The target is a DUF2190 domain-containing protein from Corynebacterium, with the sequence: MSYQNRTYDRFAPADDMTVHAAAAVKGRHFVTFTGEETNGHAQVVPATAGAYPAGVAAYDAAKDNLVGLKRGNRVITVATAEKLAAGTTVEVGTDGIAIAHSTGVAVGTVYAAGDVEGTVLVALNV

Its binding site is made up of β-strands and neighbouring loops. The starting design is a helical minibinder of 90 residues: GYRRLIDELREITREYPDIQQLLDRLEELIPQMPDDPFAADDARDVLDDAERTYAQKVRFDEIANGPSPRVERLAREFRRRVPEIRRLLQ

Here is the predicted structure of the unmutated complex.
Amino acid sequence: MSYQNRTYDRFAPADDMTVHAAAAVKGRHFVTFTGEETNGHAQVVPATAGAYPAGVAAYDAAKDNLVGLKRGNRVITVATAEKLAAGTTVEVGTDGIAIAHSTGVAVGTVYAAGDVEGTVLVALNV
Amino acid sequence: GYRRLIDELREITREYPDIQQLLDRLEELIPQMPDDPFAADDARDVLDDAERTYAQKVRFDEIANGPSPRVERLAREFRRRVPEIRRLLQ
Repeated sequence: MSYQNRTYDRFAPADDMTVHAAAAVKGRHFVTFTGEETNGHAQVVPATAGAYPAGVAAYDAAKDNLVGLKRGNRVITVATAEKLAAGTTVEVGTDGIAIAHSTGVAVGTVYAAGDVEGTVLVALNV
Repeated sequence: GYRRLIDELREITREYPDIQQLLDRLEELIPQMPDDPFAADDARDVLDDAERTYAQKVRFDEIANGPSPRVERLAREFRRRVPEIRRLLQ
């Protein structure tokens, strides 16, 4: 029998996740999983530039607070330091912002300018 | 309004410090709503995170300890109050 390595959904499909900030995180910025859990929640920290992130933090959270994690098929506001044209592929930049894709892991495509100065709407692939 | 409703959720979830921190954040965000166009969206997200976290606590308690009438009653109380707060976040 080959059923020994079963998996299961920890969260219902299509539901957002709630995660533990192992360090302070900023909303609209990419975060990454540390690989550990606290009280049943995966831990996140600010994302590493160029790496594949866990998703986008939904709002600001201090160290050891819970925070919403946005991932999966969605168009979401992400912080950026530059004007990114619609259709631009993006990766994680320094401090977890969206930057134009170059050598890092592609994480989404720009849908449009964000509603807030210093942001962009990204169609996420994470 | 909203302070009383949040205090009711605090009482229901008093044994969970992580949920108390989410309720603290919620109480912080609501006064910002008139001046910050995204504060309401943030507040709704925080409330969703609190609801999701509490549901997870209830589920894990049920897995570990079996059904509990007290836990089920508190869960019903929590679910009843969330829509009242959510209406204030409109």

Binder helix 3 runs across the site, meeting target Val116 at one end, Tyr59, Lys70 and Thr18 in the middle, and His41 and Arg10 at the other end. Helix 2 lies against target Asn65 and Leu66. Every structure described here, like every gain, loss or lack of effect, is computed and not measured. Each mutant is made from and compared with the template, the best design up to that point.

## Positions 25 and 53

Binder Arg25, which grazes target Asp60, is changed to Glu, and Thr53, which rests on target His41 and Leu66, to Ser. Predicted affinity falls, and the starting design remains the template. The mutant cannot be placed reliably on the target, so repulsion between Glu25 and Asp60 and the loss of the threonine methyl group are only possible causes.

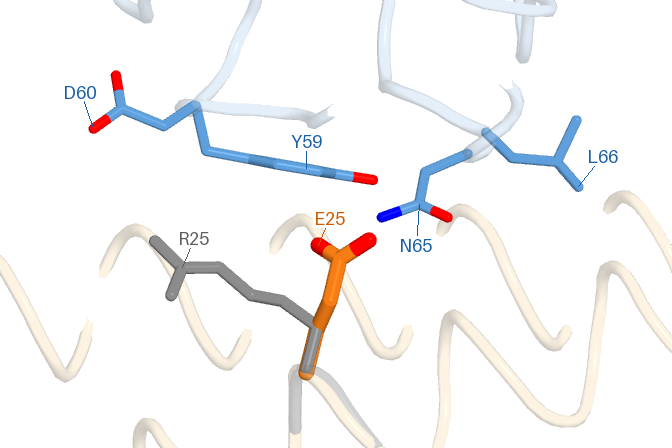
Arg25 to Glu is overlaid on the template pose near target Tyr59, Asp60 and Leu66, with the old side chain gray, the new one orange and target residues blue. The close-ups each come from a single predicted structure, whose polar contacts are dashed; the text follows the consensus of the predictions, so the two can differ.

## Positions 18, 38, 45 and 49

This mutant combines Asp18 to Met, Phe38 to Leu, Asp45 to Trp and Asp49 to Ala. Asp18 touches target Leu66, Phe38 touches target Val116, Asp45 pairs with target Lys70, and Asp49 hydrogen-bonds to target Thr18, Tyr59 and the Gly68 backbone. The mutant is expected to be a weaker binder. No dependable complex emerges, perhaps because nonpolar side chains leave the polar centre of the site without partners.

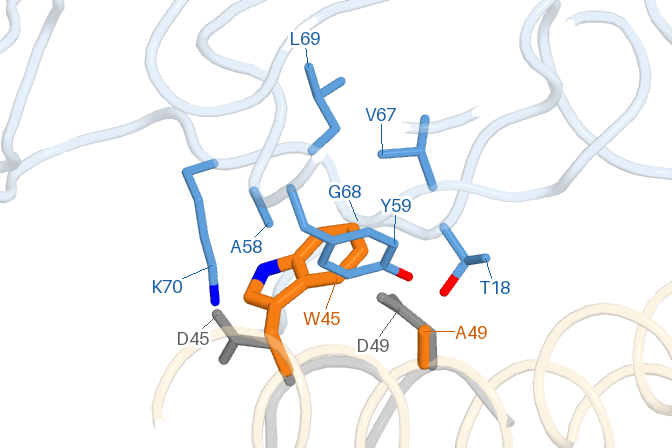
Asp45 to Trp and Asp49 to Ala are overlaid on the template pose beside target Thr18, Tyr59, Gly68 and Lys70.

## Positions 22 and 60

Leu22 to Glu and Phe60 to Gln alter residues that lie against target Leu66 and Arg10, respectively. The pair is predicted to impair binding and leaves the binding mode uncertain. A carboxylate is probably a poor neighbour for a leucine, although losing the aromatic ring may also matter.

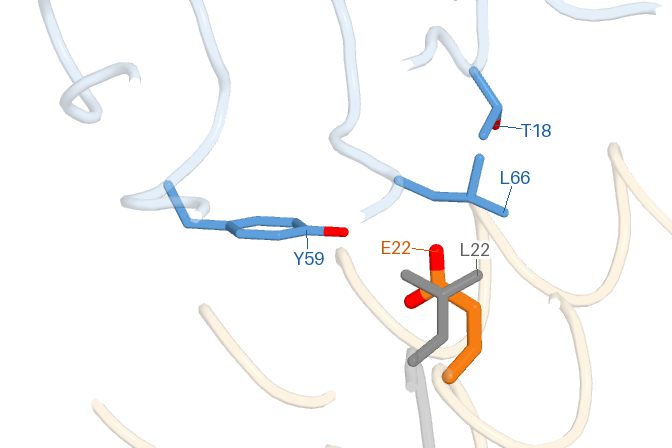
Leu22 to Glu is shown with target Thr18, Tyr59 and Leu66.

## Positions 42 and 56

The replacements are Asp42 to Gln and Gln56 to Arg. Asp42 only brushes target Ala58 and Tyr59, while Gln56 hydrogen-bonds to target His41 and the Gly40 backbone. Predicted affinity is essentially unchanged, and the template is retained. Gln42 settles against Tyr59, and Arg56 keeps both hydrogen bonds while leaning on Gly40, suggesting that another long hydrogen-bond donor can serve here.

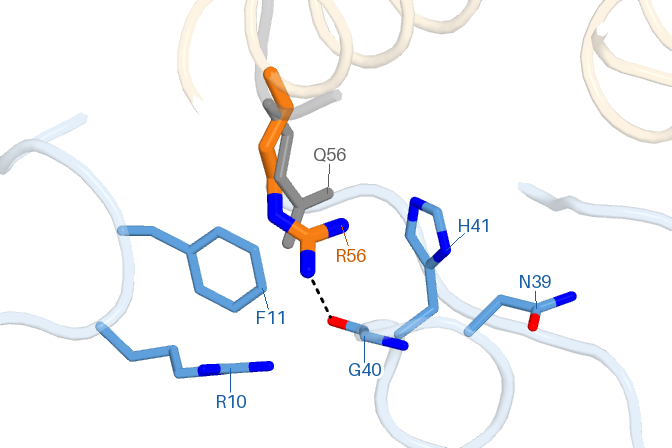
Gln56 to Arg appears beside target Asn39, Gly40 and His41.

## Positions 49 and 52

Asp49 to Leu is paired with Arg52 to Glu. Both original residues hydrogen-bond to target Thr18, and Arg52 also contacts target Phe11, Asp16 and Met17. This mutant is inferior by the score, and its position on the target is unresolved. Leucine cannot make the hydrogen bonds of aspartate, and glutamate would bring negative charge near Asp16; either could be responsible.

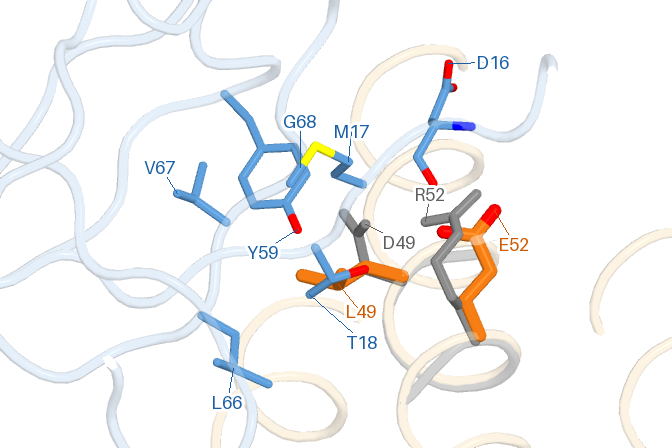
Asp49 to Leu and Arg52 to Glu are superimposed on the template pose near target Asp16, Thr18 and Tyr59.

## Positions 21 and 22

On helix 2, Gln21 to Ile and Leu22 to Ile change the residues that meet target Asn65 and Leu66. They are expected to reduce affinity. The new contacts cannot be trusted, but adjacent β-branched residues may suit the helix poorly, and Asn65 would lose a polar neighbour.

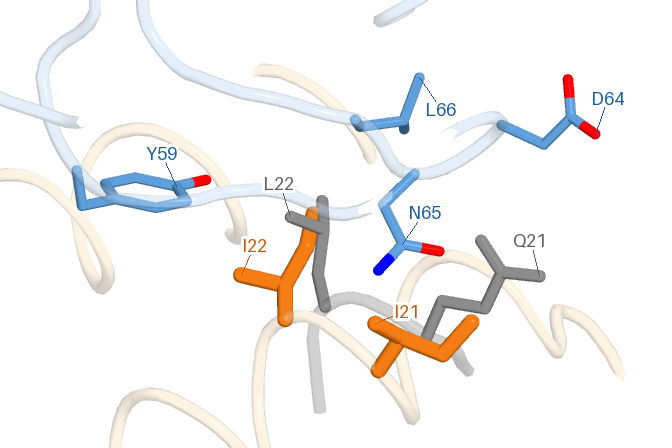
Gln21 to Ile and Leu22 to Ile are drawn with target Asn65 and Leu66.

## Positions 25, 38, 53 and 67

Here Arg25 to Glu accompanies Phe38 to Gly, Thr53 to Gly and Pro67 to Ser. Arg25 lies near target Asp60, Phe38 on target Val116, and Thr53 on target His41 and Leu66, while Pro67 is in a loop with no lasting contact. Predicted affinity falls, and no well-defined complex is obtained. The glycines plausibly cost both side-chain packing and stability in helix 3.

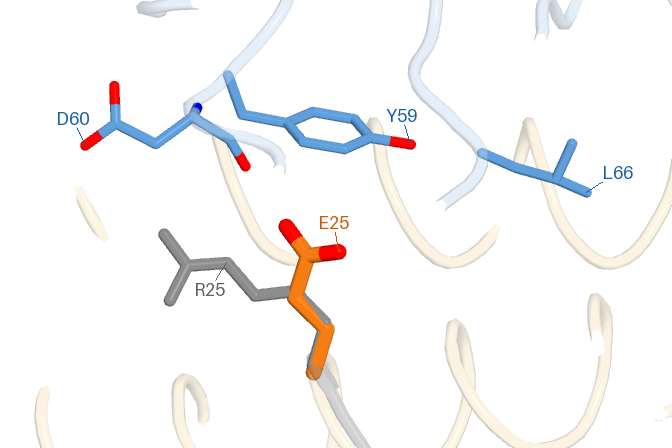
Arg25 to Glu is laid onto the template pose beside target Tyr59, Asp60 and Leu66.

## Positions 42 and 45

Asp42 to His and Asp45 to Asn affect adjacent turns of helix 3. Asp42 skims target Ala58 and Tyr59, and Asp45 lies on Tyr59 while forming a salt bridge with target Lys70. The mutant is superior by the score and becomes the template. His42 now rests on Tyr59, and Asn45 stays against that ring and hydrogen-bonds to Lys70, although binder Arg52 loses its bond to the target Asp16 backbone. The salt bridge thus seems dispensable. Less negative charge around the tyrosine may help, but neither replacement is tested alone.

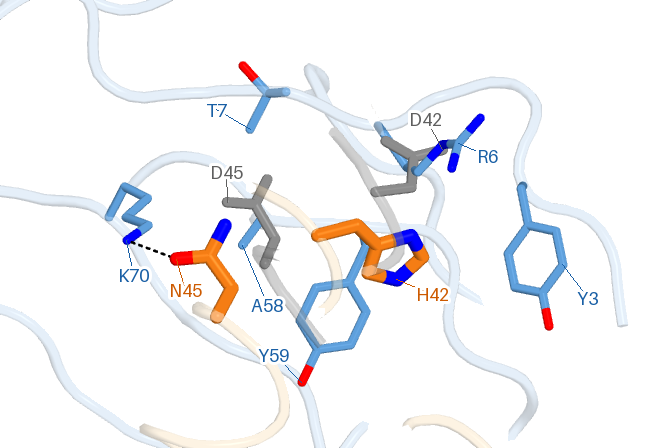
Asp42 to His and Asp45 to Asn are shown with target Ala58, Tyr59 and Lys70.

## Positions 38, 41, 49 and 52

The next mutant carries Phe38 to Gln, Asp41 to Gly, Asp49 to Gly and Arg52 to Glu. Asp41 has no regular partner, but Phe38 covers target Val116, and Asp49 and Arg52 both bond to target Thr18. It is expected to be a much weaker binder. No reliable arrangement is found, which fits the removal of the central hydrogen bonds together with a more flexible helix.

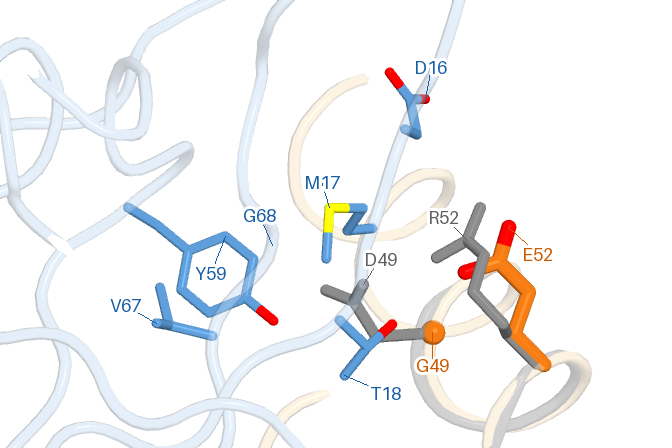
Asp49 to Gly and Arg52 to Glu are overlaid on the template pose near target Asp16, Thr18, Tyr59 and Gly68.

## Position 77

Glu77 to Arg reverses a charge on helix 4, at a residue with no persistent target contact. The predicted effect is neutral, and the replacement is not kept. The arginine likewise finds no partner on the target, which probably explains the indifference.

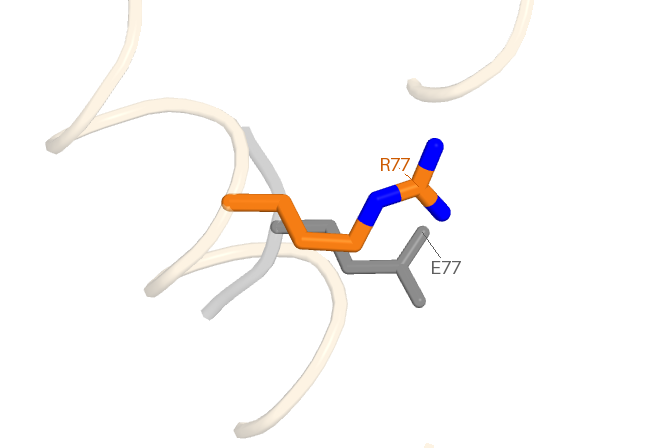
Glu77 to Arg is shown with no target residue near enough to draw.

## Positions 42 and 71

His42 to Asp restores the starting residue where histidine lies on target Tyr59, and Val71 to Ile changes a helix 4 residue outside the interface. Predicted affinity rises, and both are carried forward.

The binder shifts on the target, and Asp42 forms a salt bridge with target Arg28 while still touching Tyr59. Binder Phe38 also reaches Arg28, Pro37 meets target Val116, and Gln21 bonds to the target Leu66 backbone. In exchange, binder Arg52, Thr53 and Gln56 lose contacts with target Met17, Leu66 and Gly40, respectively. Since Asp42 makes no such bridge in the starting design, its value probably depends on context, perhaps on Asn45 or Ile71.

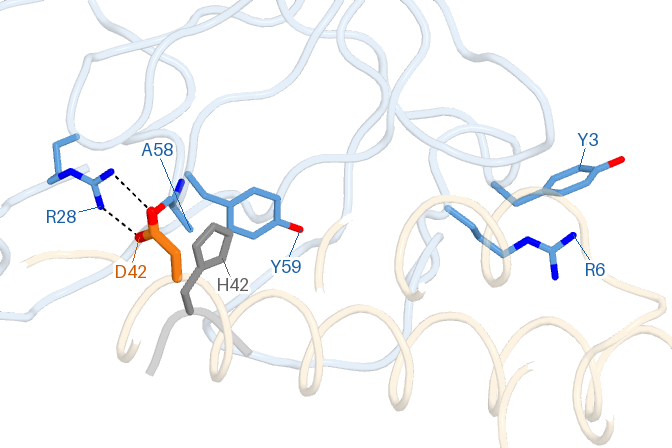
His42 to Asp appears with target Arg28, Ala58 and Tyr59.

## Positions 21, 22, 45 and 49

Gln21 to Glu and Leu22 to Phe, opposite target Asn65 and Leu66, are combined with Asn45 to His and Asp49 to Ser. Asn45 bonds to target Lys70, and Asp49 to target Thr18, Tyr59 and Gly68. The set is predicted to impair binding severely. Glu21, Phe22 and His45 preserve the earlier contacts, but Ser49 hardly reaches its former partners. Binder Arg52 also loses its bond to Thr18, while binder Thr53 gains one. The short serine is therefore the likeliest cause, though it is not isolated.

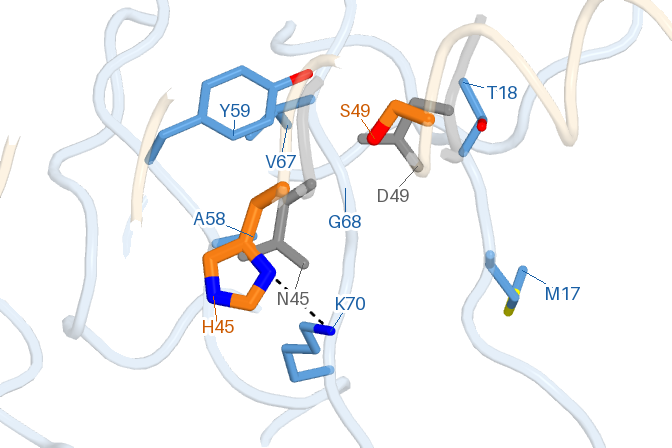
Asp49 to Ser and Asn45 to His are drawn beside target Thr18, Tyr59, Gly68 and Lys70.

## Positions 42 and 46

Asp42 to Glu and Val46 to Leu lengthen two side chains that lie on target Tyr59, the first also paired with target Arg28. The result is far inferior by the score. Both still touch Tyr59, but the salt bridge disappears, as do the contacts that binder Gln21, Pro37 and Phe38 gained in the shift, and the older contacts return. The extra length may push the binder back toward its earlier position, so conserving charge and hydrophobicity appears insufficient.

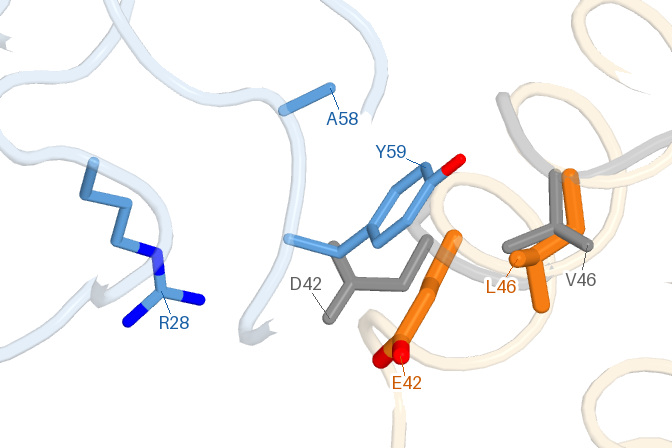
Asp42 to Glu and Val46 to Leu are shown with target Arg28, Ala58 and Tyr59.

## Position 38

Phe38 to Gly, made alone, removes the ring that lies against target Arg28 and Val116. Predicted affinity falls sharply. Gly38 scarcely reaches Arg28, binder Pro37 leaves Val116, and binder Asp42 loses its salt bridge. Besides supplying its own packing, the ring may hold the arginine where the aspartate can reach it.

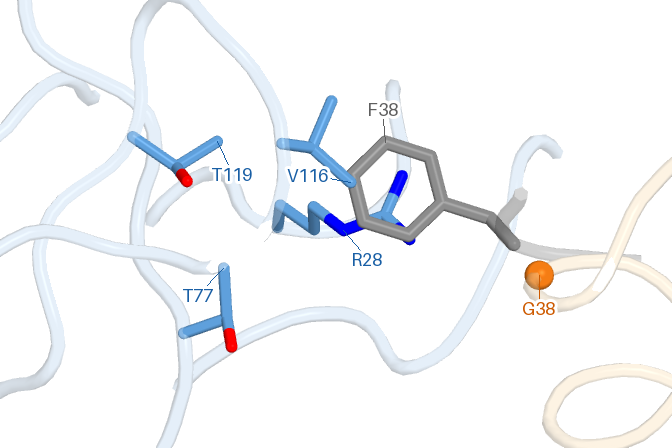
Phe38 to Gly is seen among target Arg28, Thr77, Val116 and Thr119.

## Position 42

Asp42 to Thr changes only the residue that pairs with target Arg28 and rests on target Tyr59. It is expected to reduce affinity greatly. Threonine keeps the tyrosine contact but cannot form the salt bridge, and binder Pro37 again parts from target Val116. Added contacts from binder Arg52 and Gln56 to target Met17 and Phe11 do not compensate. This pose appears to need a carboxylate at position 42.

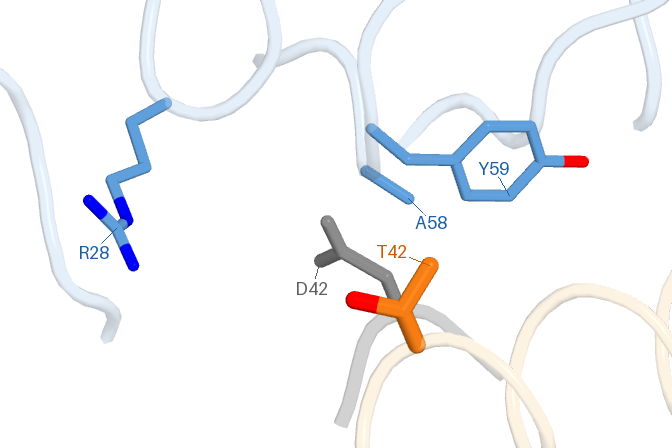
Asp42 to Thr is drawn with target Arg28, Ala58 and Tyr59.

## Positions 49 and 53

Asp49 to Glu extends the residue bonded to target Thr18, Tyr59 and Gly68, while Thr53 to Ile enlarges one in slight contact with target Thr18, His41 and Leu66. A much weaker binder is expected. Glu49 retains only the hydrogen bond to Thr18, and binder Arg52 loses its own bond to that residue. Ile53 fits against Thr18 and His41, and binder Gln21 gains a bond to target Asn65. The central network probably requires the exact reach of aspartate, although the isoleucine may also disturb it.

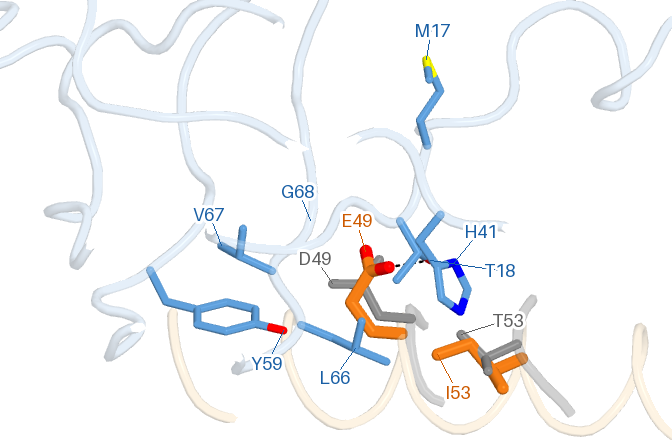
Asp49 to Glu and Thr53 to Ile appear beside target Thr18, His41, Tyr59 and Gly68.

## Position 36

Asp36 to Glu lies in the loop before helix 3, where the aspartate has no stable contact with the target. It is predicted to improve binding and enters the template. Glu36 makes no stable contact either, so the interface does not explain the gain.

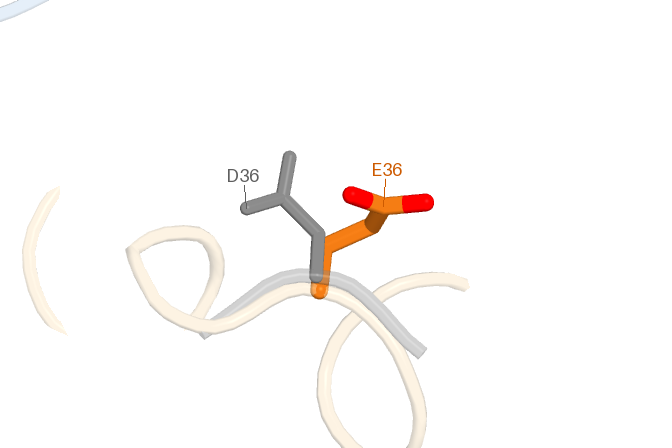
Asp36 to Glu is shown without target residues, none being close enough.

## Positions 19, 50, 51 and 63

Ile19 to Val on helix 2 is combined with Ala50 to Val, Glu51 to Gln and Ile63 to Leu on helix 3. None of the original residues consistently touches the target. Together the replacements are expected to enhance affinity, and the mutant becomes the template. The new residues also stay out of contact, but binder Arg25 and Lys57 gain hydrogen bonds to the backbones of target Asp60 and Asn39, respectively. A subtle adjustment of the helices may be responsible, though no single replacement can be credited.

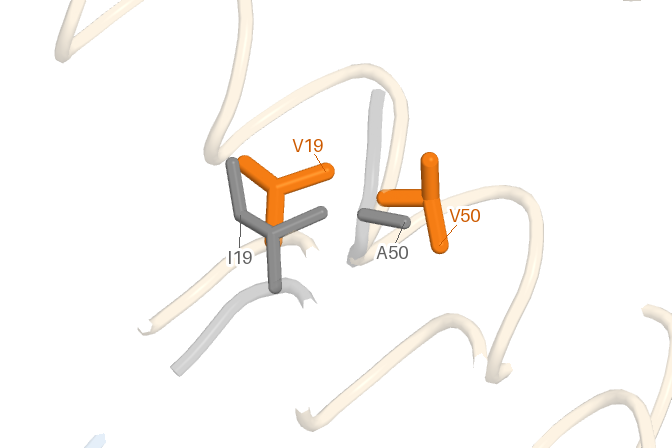
Ile19 to Val and Ala50 to Val are drawn with no target residue in range.

## Position 77 in a new background

Glu77 to Arg is repeated on the current template, where the glutamate still lies clear of the target. Predicted affinity stays about level, and Glu77 is retained. The arginine again forms no lasting contact, suggesting that charge here matters little.

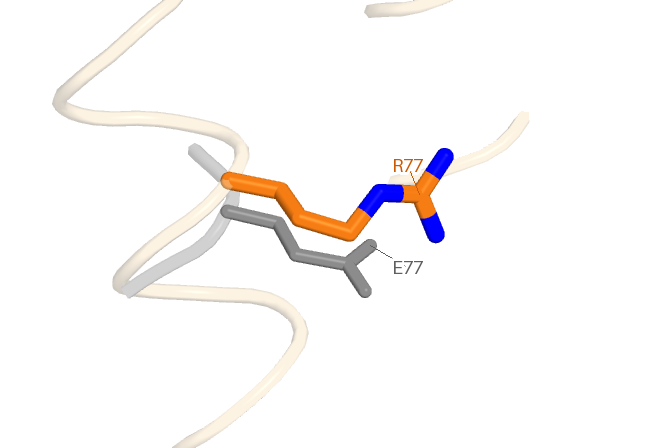
Glu77 to Arg appears with no target residue nearby.

## The resulting design and its site

The best design overall has the sequence: GYRRLIDELREITREYPDVQQLLDRLEELIPQMPDEPFAADDARNVLDDVQRTYAQKVRFDELANGPSPRIERLAREFRRRVPEIRRLLQ

It carries Ile19 to Val, Asp36 to Glu, Asp45 to Asn, Ala50 to Val, Glu51 to Gln, Ile63 to Leu and Val71 to Ile. It is far superior to the starting design by the score, and its interface is modelled with confidence. Of the new residues, only Asn45 steadily touches the target, so the others presumably act indirectly where they contribute at all.

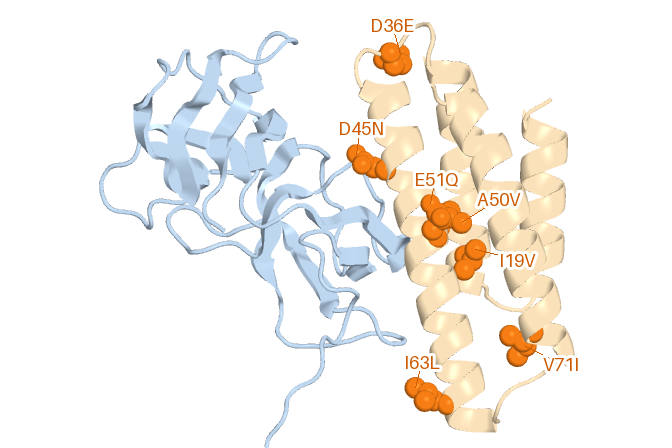
The whole final complex is shown with the target pale blue, the binder pale orange and side chains that differ from the start as orange spheres.

The predictions favor a binder whose helix 3 presents two precisely placed aspartates: Asp49, bonded to target Thr18, Tyr59 and the Gly68 backbone, and Asp42, paired with target Arg28. They also favor a large aromatic residue at position 38, against target Arg28, Thr77 and Val116. Single replacements support Phe38 and Asp42, whereas the case for Asp49 rests on combined mutants, all of them inferior. Around these, the preferred design has a neutral amide at 45 for target Lys70, a compact valine at 46 on target Tyr59, and arginine at 52 by target Asp16 and Thr18. Binder Gln21 and Leu22 cover target Asn65 and Leu66, and long hydrogen-bond donors at 25, 56 and 57 reach the backbone of target loops.

The predictions argue against lengthening or neutralizing either aspartate in the final pose, and against removing the ring at 38. Less certainly, since these changes come only in combination, they disfavor acidic residues at 22, 25 and 52 and glycines in the middle of helix 3.